The target is the regulatory protein RecX from Pyramidobacter. The binding site is a patch of helices and adjoining loops, engaged by the first and third helices of a 67-residue minibinder. All structures and binding outcomes here are computed predictions, with no affinity measurements behind them.

Target sequence: MKEERSLPFSALPDEDMKWESVLIRLVSTPRTRKELARKLRERRCPEEKAAELLDRFEEIGMIDDRAYALLYVDSKRDFGLRRLRDELRARGVSHADIDDALAESGIDEAERALRLARQWGNQRGMTPQKLDARLRRRGFSSSAVRKAFSQLHEELENFRSLGEGTGGDEE

Starting binder: MEKEIIKKIKYLKNRAMSGDDSEEVEKEAKDLIEEIKENKLSSFLLELGYVLLDYVEFIKKFKKEFE

Structure prediction before any mutation:
């Protein structure tokens, strides 16, 4: 009869300090708010308490999805904009934070595409169609690929022009 | 005082993420930890200071891998 009242399971006295300690350790490396929320949920942190702590840590700057996005963009130098956005969205970064990070990084998608086109274009069996497909799979836009190919073509024409000025007697 | 320390932590973290001078940021983080100790501020702030230092060291290592 009195078992219901005499057997309450209650949290330890320092429950808030427990969750703060967990979160403090998790923010020693860059993580998104979504990932941190998931890790707290996996540890059975109540949803309202988790939101409170995440808000607090975000306010003091220990959670910063925009800064995370900037670091991600700098680390994935072989990805085009579409893939960078998709990967960051999957990690829970807002569109606004993604846009801000891309603007701050100064990313030049066409320049990234050109660097890869130079690198991959020298591989045996590579064709323009295969190169385009490979770049598209990495998330590069049509416009970035087109600009990269135009620049690469101009580089080859300048080289060919130099050589033709010395021996252009064959057709 | 604690609000001011929290603002400094946020500032230093942002400099580590966006700035190139991680040696200077690391030094300032260590100085901040000593300020927290000297003023006998909360253990939470002290732990936050050490986490900031670990964060700065992680960013230094991460950036070197991409150079």
């Amino acid at each position: 009869m009195k078992e219901e009242r005499s057997l309450p399971f209650s949290a330890l006295p320092d429950e808030d300090m427990k969750w703060e300690s967990v979160l403090i350790r998790l923010v020693s490396t860059p993580r998104t708010r979504k990932e941190l929320a998931r890790k707290l949920r996996e540890r059975r942190c109540p949803e309202e308490k988790a939101a409170e702590l995440l808000d607090r840590f975000e306010e003091i700057g220990m959670i910063d999805d925009r800064a995370y996005a900037l670091l991600y963009v700098d680390s994935k130098r072989d990805f085009g904009l579409r893939r960078l956005r998709d990967e960051l969205r999957a990690r829970g970064v807002s569109h606004a934070d993604i846009d801000d990070a891309l603007a701050e990084s100064g990313i030049d998608e066409a320049e990234r595409a050109l660097r890869l086109a130079r690198q991959w274009g020298n591989q045996r069996g590579m064709t323009p169609q295969k190169l385009d497909a490979r770049l598209r799979r990495r998330g590069f836009s049509s416009s970035a690929v087109r600009k990269a190919f135009s620049q690469l073509h101009e580089e080859l024409e300048n080289f060919r022009s130099l050589g033709e000025g010395t021996g252009g007697d064959e057709e | 005082m604690e609000k001011e320390i929290i603002k400094k932590i946020k500032y230093l973290k942002n400099r580590a993420m966006s700035g190139d001078d991680s040696e200077e940021v690391e030094k300032e983080a260590k100085d901040l930890i000593e300020e927290i100790k000297e003023n006998k501020l909360s253990s939470f702030l002290l732990e936050l200071g050490y986490v900031l230092l670990d964060y700065v060291e992680f960013i230094k290592k991460f950036k070197k891998e991409f150079e």

All mutations are in the binder, and target residues are labelled RecX. Each candidate is made from and compared with the reference, the best design so far, which is initially the starting binder.

## Candidate 1

Lys10Tyr/Ile59Tyr replaces a helix 1 lysine lying against RecX Ile60 and Gly61 and a helix 3 isoleucine grazing RecX Pro30 and Leu71. Predicted affinity decreases sharply. The binder cannot be placed reliably, perhaps because one or both rings are too bulky.

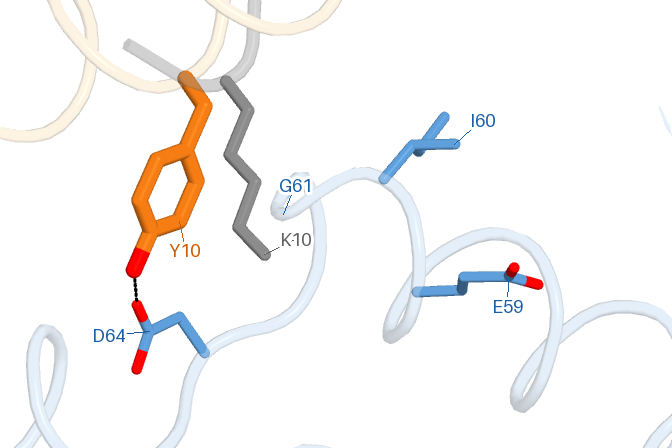
Lys10Tyr near RecX Glu59, Ile60 and Gly61, with the old side chain gray, the new one orange and target residues blue. Each close-up shows one of several predicted models, with close polar atoms joined by dashes; a bond that most other predictions lack is treated as absent in the text.

## Candidate 2

Phe44Ile/Phe62Tyr alters two helix 3 rings: Phe44 contacts RecX Glu20, Ile24, Arg56 and Phe57, and Phe62 contacts RecX Leu71 and Ser75. The pair is expected to hurt. The binding mode becomes uncertain, and neither mutation can be singled out.

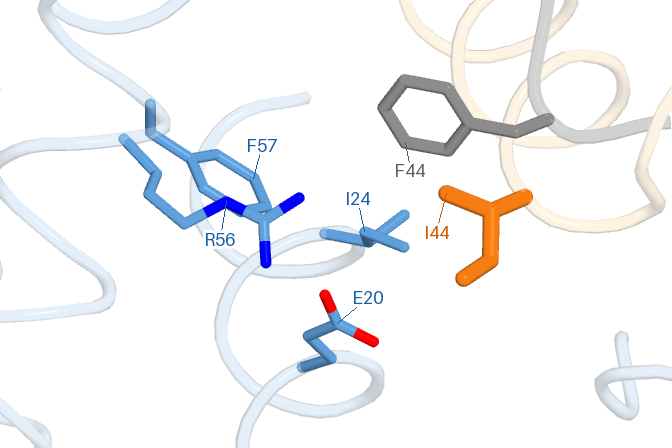
Phe44Ile with RecX Glu20, Ile24, Arg56 and Phe57.

## Candidate 3

Val51Ala/Tyr55Leu shrinks two helix 3 residues, the valine resting on RecX Ile24, Val27 and Ser28 and the tyrosine on RecX Thr29 and Pro30. Predicted affinity increases greatly, and this becomes the reference. Ala51 only skims the target, while Leu55 covers RecX Ser28 through Pro30 and forms a backbone-to-backbone hydrogen bond with Ser28. Together, the smaller side chains may let the helix settle closer.

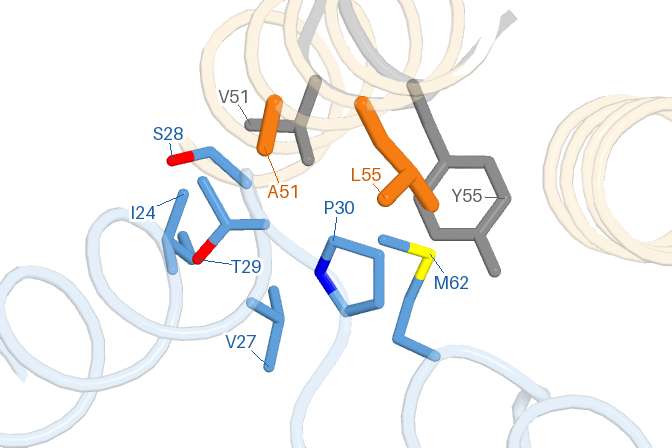
Val51Ala/Tyr55Leu with RecX Ile24, Ser28, Thr29 and Pro30.

## Candidate 4

In Lys10Leu/Leu48Met, the lysine borders RecX Ile60 and Gly61, and the helix 3 leucine meets RecX Ile60 and Met62. The model makes this candidate far less likely to bind. Leu10 keeps RecX Gly61, and Met48 contacts RecX Ile24 and Met62. Both lose RecX Ile60, as does binder Ile6, so uncovering that hydrophobic residue may be the cost.

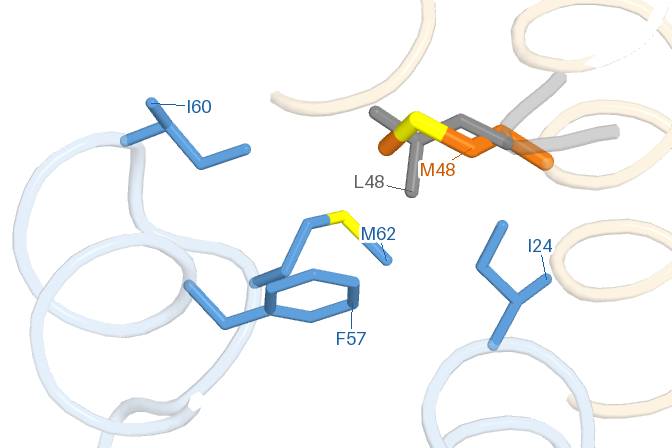
Leu48Met among RecX Ile24, Phe57, Ile60 and Met62.

## Candidate 5

Phe44Asn puts a small amide in place of the ring against RecX Glu20, Ile24 and Phe57. Predicted affinity decreases. Asn44 hydrogen-bonds to RecX Glu20 and retains Ile24 but loses Phe57. The polar bond apparently cannot make up for the aromatic packing.

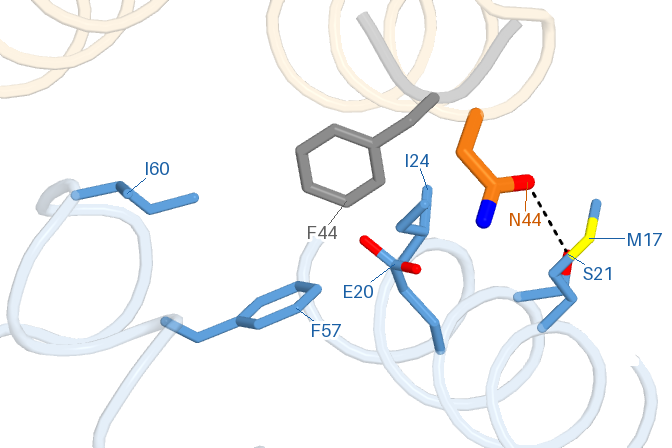
Phe44Asn beside RecX Glu20, Ile24 and Phe57.

## Candidate 6

Asn14Asp/Phe58Met changes a helix 1 residue just within reach of RecX Asp64 and a helix 3 ring on RecX Thr29 and Pro30. Predicted affinity is essentially unchanged, and the reference stays. Met58 preserves the ring's contacts, Asp14 brings a like charge near RecX Asp64, and Leu55 loses its backbone bond. Opposing effects could be cancelling.

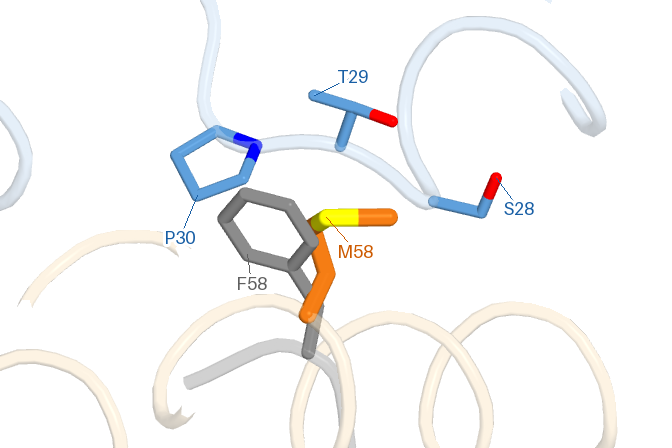
Phe58Met beside RecX Ser28, Thr29 and Pro30.

## Candidate 7

Phe44Tyr adds a hydroxyl to the ring that meets RecX Glu20, Ile24 and Phe57. Binding becomes less likely, by the model. Tyr44 keeps RecX Glu20 and Ile24 but, like asparagine, loses Phe57, suggesting that this spot prefers a wholly nonpolar ring.

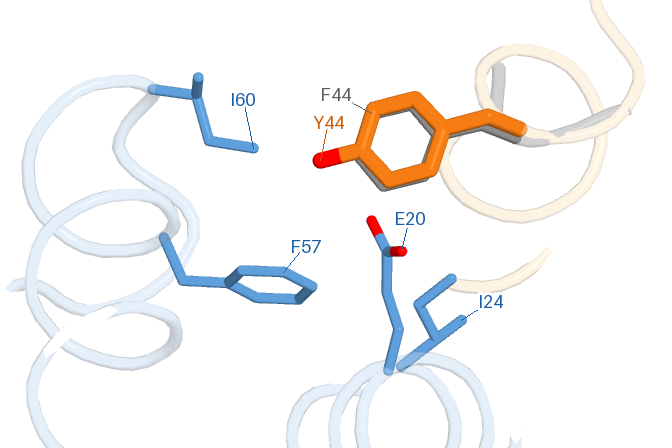
Phe44Tyr with RecX Glu20, Ile24, Phe57 and Ile60.

## Candidate 8

Leu48Asn/Ala51Leu replaces the leucine on RecX Ile60 and Met62 and the alanine skimming RecX Ile24 and Ser28. The combination is expected to hurt badly. No dependable complex emerges; a polar group at 48, crowding at 51, or both could be responsible.

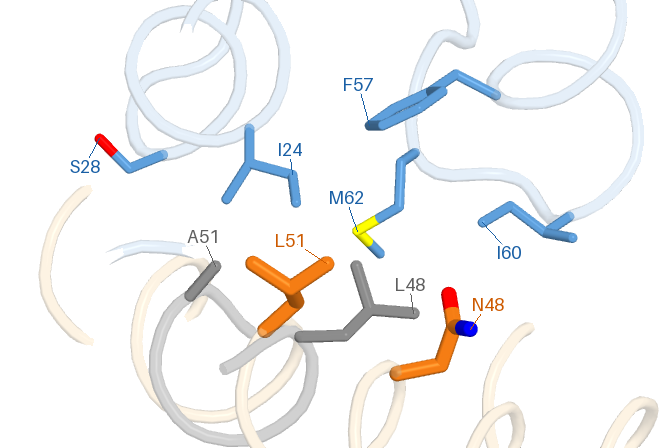
Leu48Asn/Ala51Leu near RecX Ile24, Ser28, Ile60 and Met62.

## Candidate 9

Leu52Phe enlarges a helix 3 residue in marginal contact with RecX Met62. Predicted affinity decreases steeply. Phe52 finds no consistent partner on the target. So small a contact change does not explain the drop, though the ring might disturb the binder's own packing.

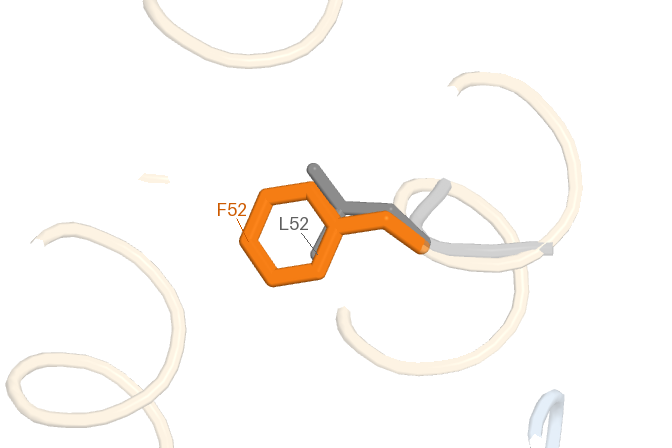
Leu52Phe, with no target residue near enough to draw.

## Candidate 10

Glu47Asn shortens and neutralizes a helix 3 side chain leaning on RecX Ile24. The model finds binding about as likely as before, and the mutation is not retained. Asn47 still meets RecX Ile24, so the negative charge seems dispensable.

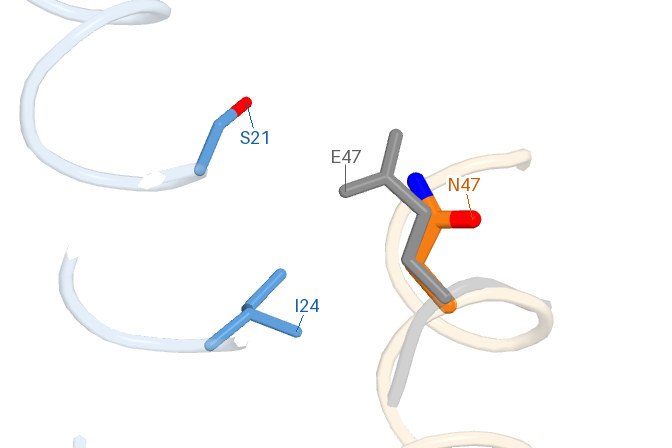
Glu47Asn beside RecX Ser21 and Ile24.

## Candidate 11

Leu48Ala/Leu55Trp trims the leucine on RecX Ile60 and Met62 and enlarges the one along RecX Ser28 through Pro30. A large decrease in affinity is predicted. The binder's placement is unresolved, plausibly because alanine leaves a gap or tryptophan holds the helix away.

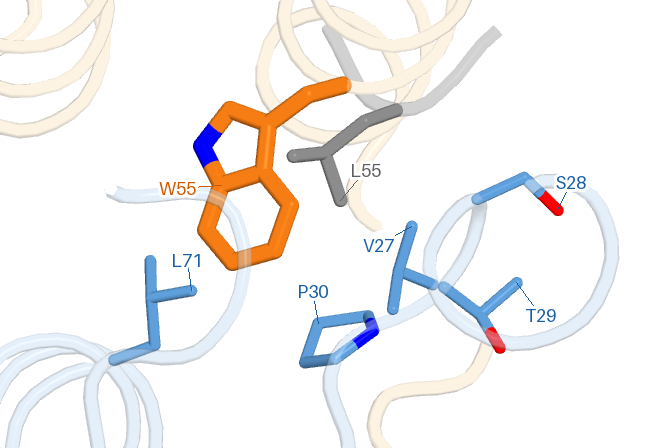
Leu55Trp near RecX Ser28, Thr29 and Pro30.

## Candidate 12

Glu47Gln removes the charge beside RecX Ile24 while preserving side-chain length. It is expected neither to help nor to hurt, so the reference stands. Gln47 keeps the contact, again suggesting that it does not depend on an acid.

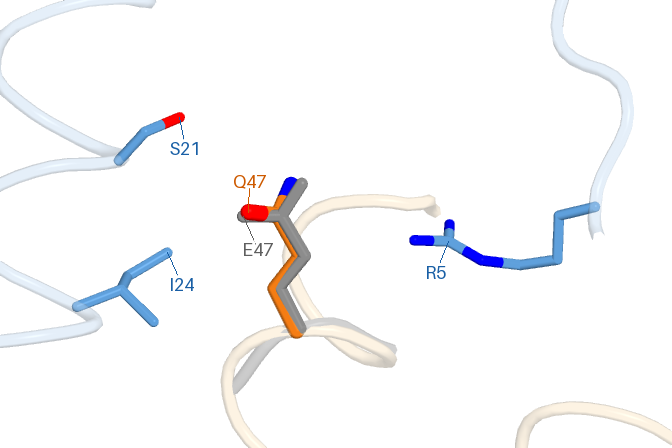
Glu47Gln with RecX Arg5, Ser21 and Ile24.

## Candidate 13

Ile6Ala truncates a helix 1 residue that rests on RecX Ile60. This candidate is less likely to bind, by the model. Ala6 makes no lasting target contact, presumably because a methyl group is too short to cover that hydrophobic surface.

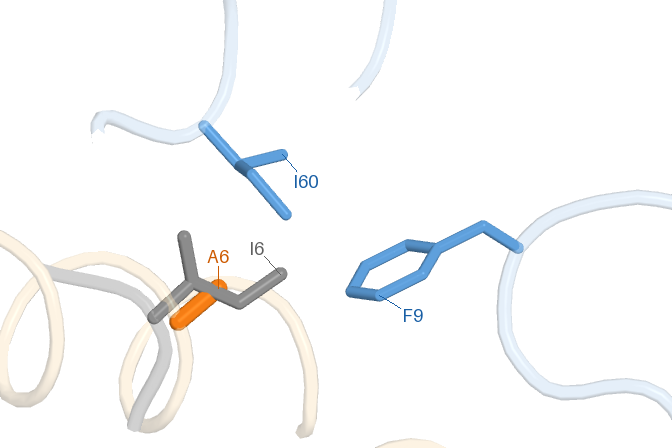
Ile6Ala near RecX Phe9 and Ile60.

## Candidate 14

Leu55His/Phe58Tyr changes the leucine along RecX Ser28 through Pro30 and the phenylalanine on RecX Thr29 and Pro30. Predicted affinity decreases substantially. Tyr58 keeps the ring's contacts. His55 retains the backbone bond and adds a hydrogen bond to the RecX Val27 backbone, but its packing narrows to RecX Pro30. Close nonpolar fit may matter more than an extra bond, although the hydroxyl at 58 could also contribute.

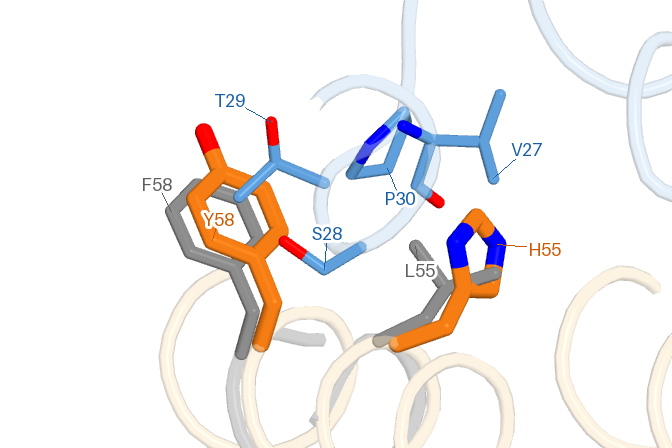
Leu55His/Phe58Tyr along RecX Val27, Ser28, Thr29 and Pro30.

## Candidate 15

Phe58Glu substitutes an acid for the ring on RecX Thr29 and Pro30. The mutation is expected to help and is carried into the reference. Glu58 touches only RecX Thr29, while binder Phe62 gains RecX Pro30, Tyr68 and Leu71. Removing one ring may let the next seat more fully.

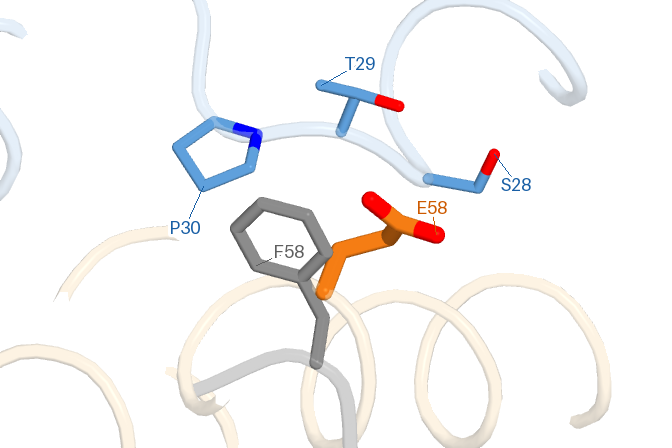
Phe58Glu beside RecX Ser28, Thr29 and Pro30.

## Candidate 16

Lys13His/Ile59Val replaces a helix 1 lysine that lies on RecX Gly61 and Met62, hydrogen-bonding to the Gly61 backbone, and an isoleucine on RecX Leu71. Predicted affinity increases, and both mutations enter the reference. His13 bonds to the backbones of RecX Gly61 and Met62, while Val59 keeps RecX Leu71. Binder Ile9, Lys10 and Met17 gain RecX Met62, Ile60 and Pro30, respectively. Helix 1 appears better anchored, but the two mutations' contributions are not separated.

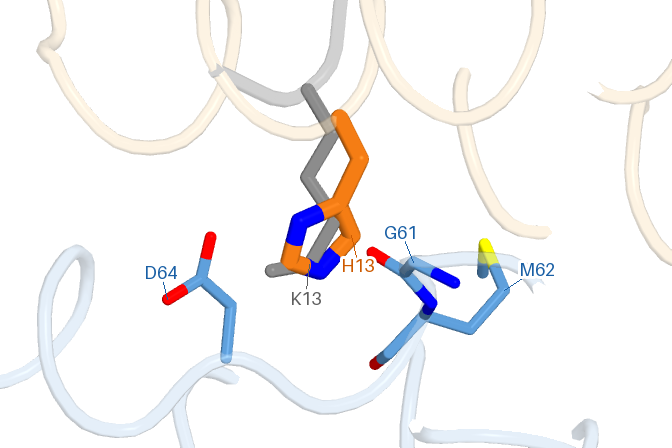
Lys13His with RecX Gly61, Met62 and Asp64.

## Candidate 17

Ala51Gly/Glu58Phe removes a methyl group grazing RecX Ile24, Ser28 and Met62 and restores the ring in place of the acid on RecX Thr29. The model rates binding as less likely. Gly51 remains in glancing contact. Phe58 reclaims RecX Pro30, and binder Phe62 loses RecX Pro30, Tyr68 and Leu71, consistent with the rings competing. Glycine may also weaken the helix.

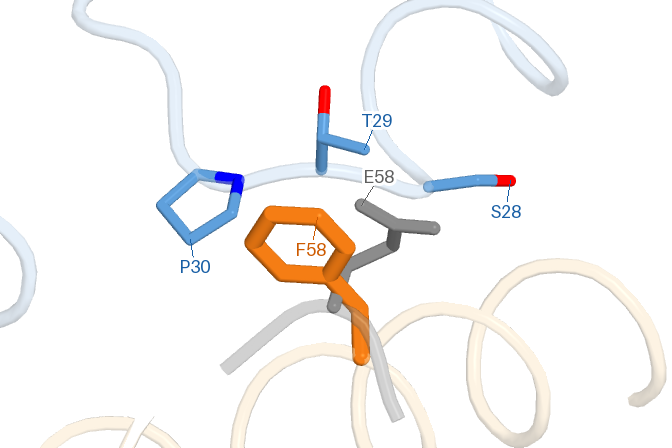
Glu58Phe next to RecX Ser28, Thr29 and Pro30.

## Candidate 18

Glu47Lys/Leu52Tyr reverses the charge beside RecX Ile24 and replaces the leucine now resting on RecX Met62. These mutations are expected to hurt considerably. Lys47 holds its contact, whereas Tyr52 has no stable one. The resemblance to Leu52Phe points to the ring, without excluding a cost from lysine.

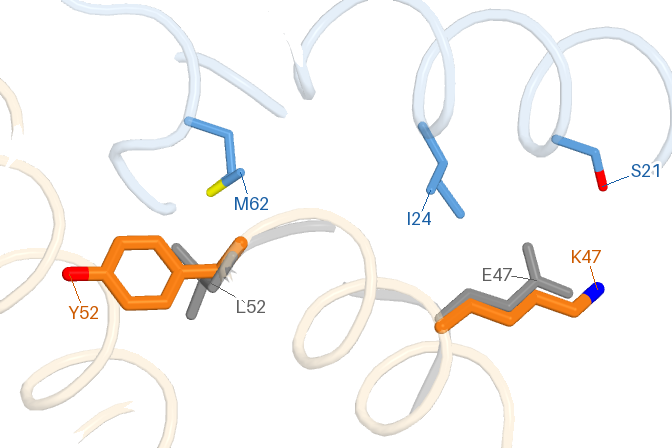
Glu47Lys/Leu52Tyr with RecX Ser21, Ile24 and Met62.

## Candidate 19

Glu58Pro/Glu67Arg changes the acid on RecX Thr29 and the binder's terminal residue, which has no regular target contact. Predicted affinity holds level, and neither mutation is kept. Pro58 still touches RecX Thr29, and Arg67 only brushes RecX Asp78. Position 58 therefore may not need a charge.

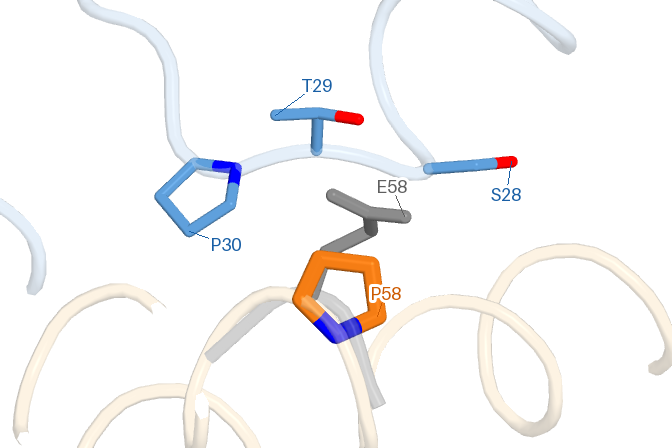
Glu58Pro beside RecX Ser28, Thr29 and Pro30.

## Final design

The best design is candidate 16, carrying Lys13His/Val51Ala/Tyr55Leu/Phe58Glu/Ile59Val. Its interface is modelled with confidence, and its predicted affinity is far above that of the starting binder.

Final sequence: MEKEIIKKIKYLHNRAMSGDDSEEVEKEAKDLIEEIKENKLSSFLLELGYALLDLVEEVKKFKKEFE

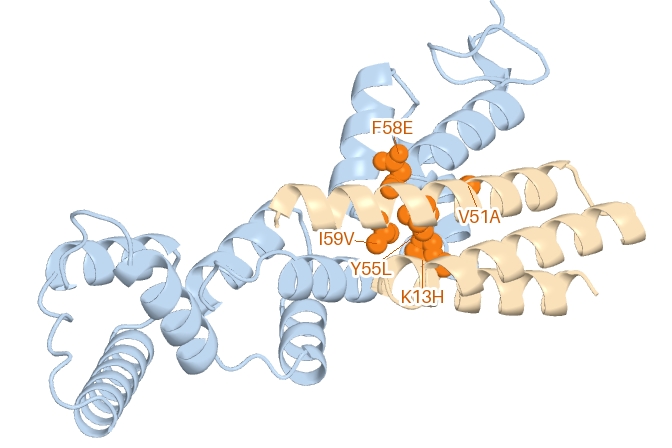
The final complex, with RecX pale blue, the binder pale orange and side chains that differ from the start as orange spheres.

The predictions favor nonpolar coverage of RecX Ile24, Phe57, Ile60 and Met62, supplied by binder Ile6, Phe44, Leu48 and Leu52. Along RecX Ser28 through Pro30, they favor the compact pairing of Ala51 and Leu55. Glutamate in place of phenylalanine at 58 appears to leave room for binder Phe62, which joins Met17 on RecX Pro30, Tyr68 and Leu71. His13, introduced with Val59, provides hydrogen bonds to the backbone of RecX Gly61 and Met62. Position 47 tolerates an acid or an amide.

The clearest changes to avoid, by the model, are polar groups at 44, truncation to alanine at 6 and aromatic rings at 52. Replacing Lys10 or Leu48, or placing a ring at 55, is also disfavored, although that evidence comes only from paired mutations.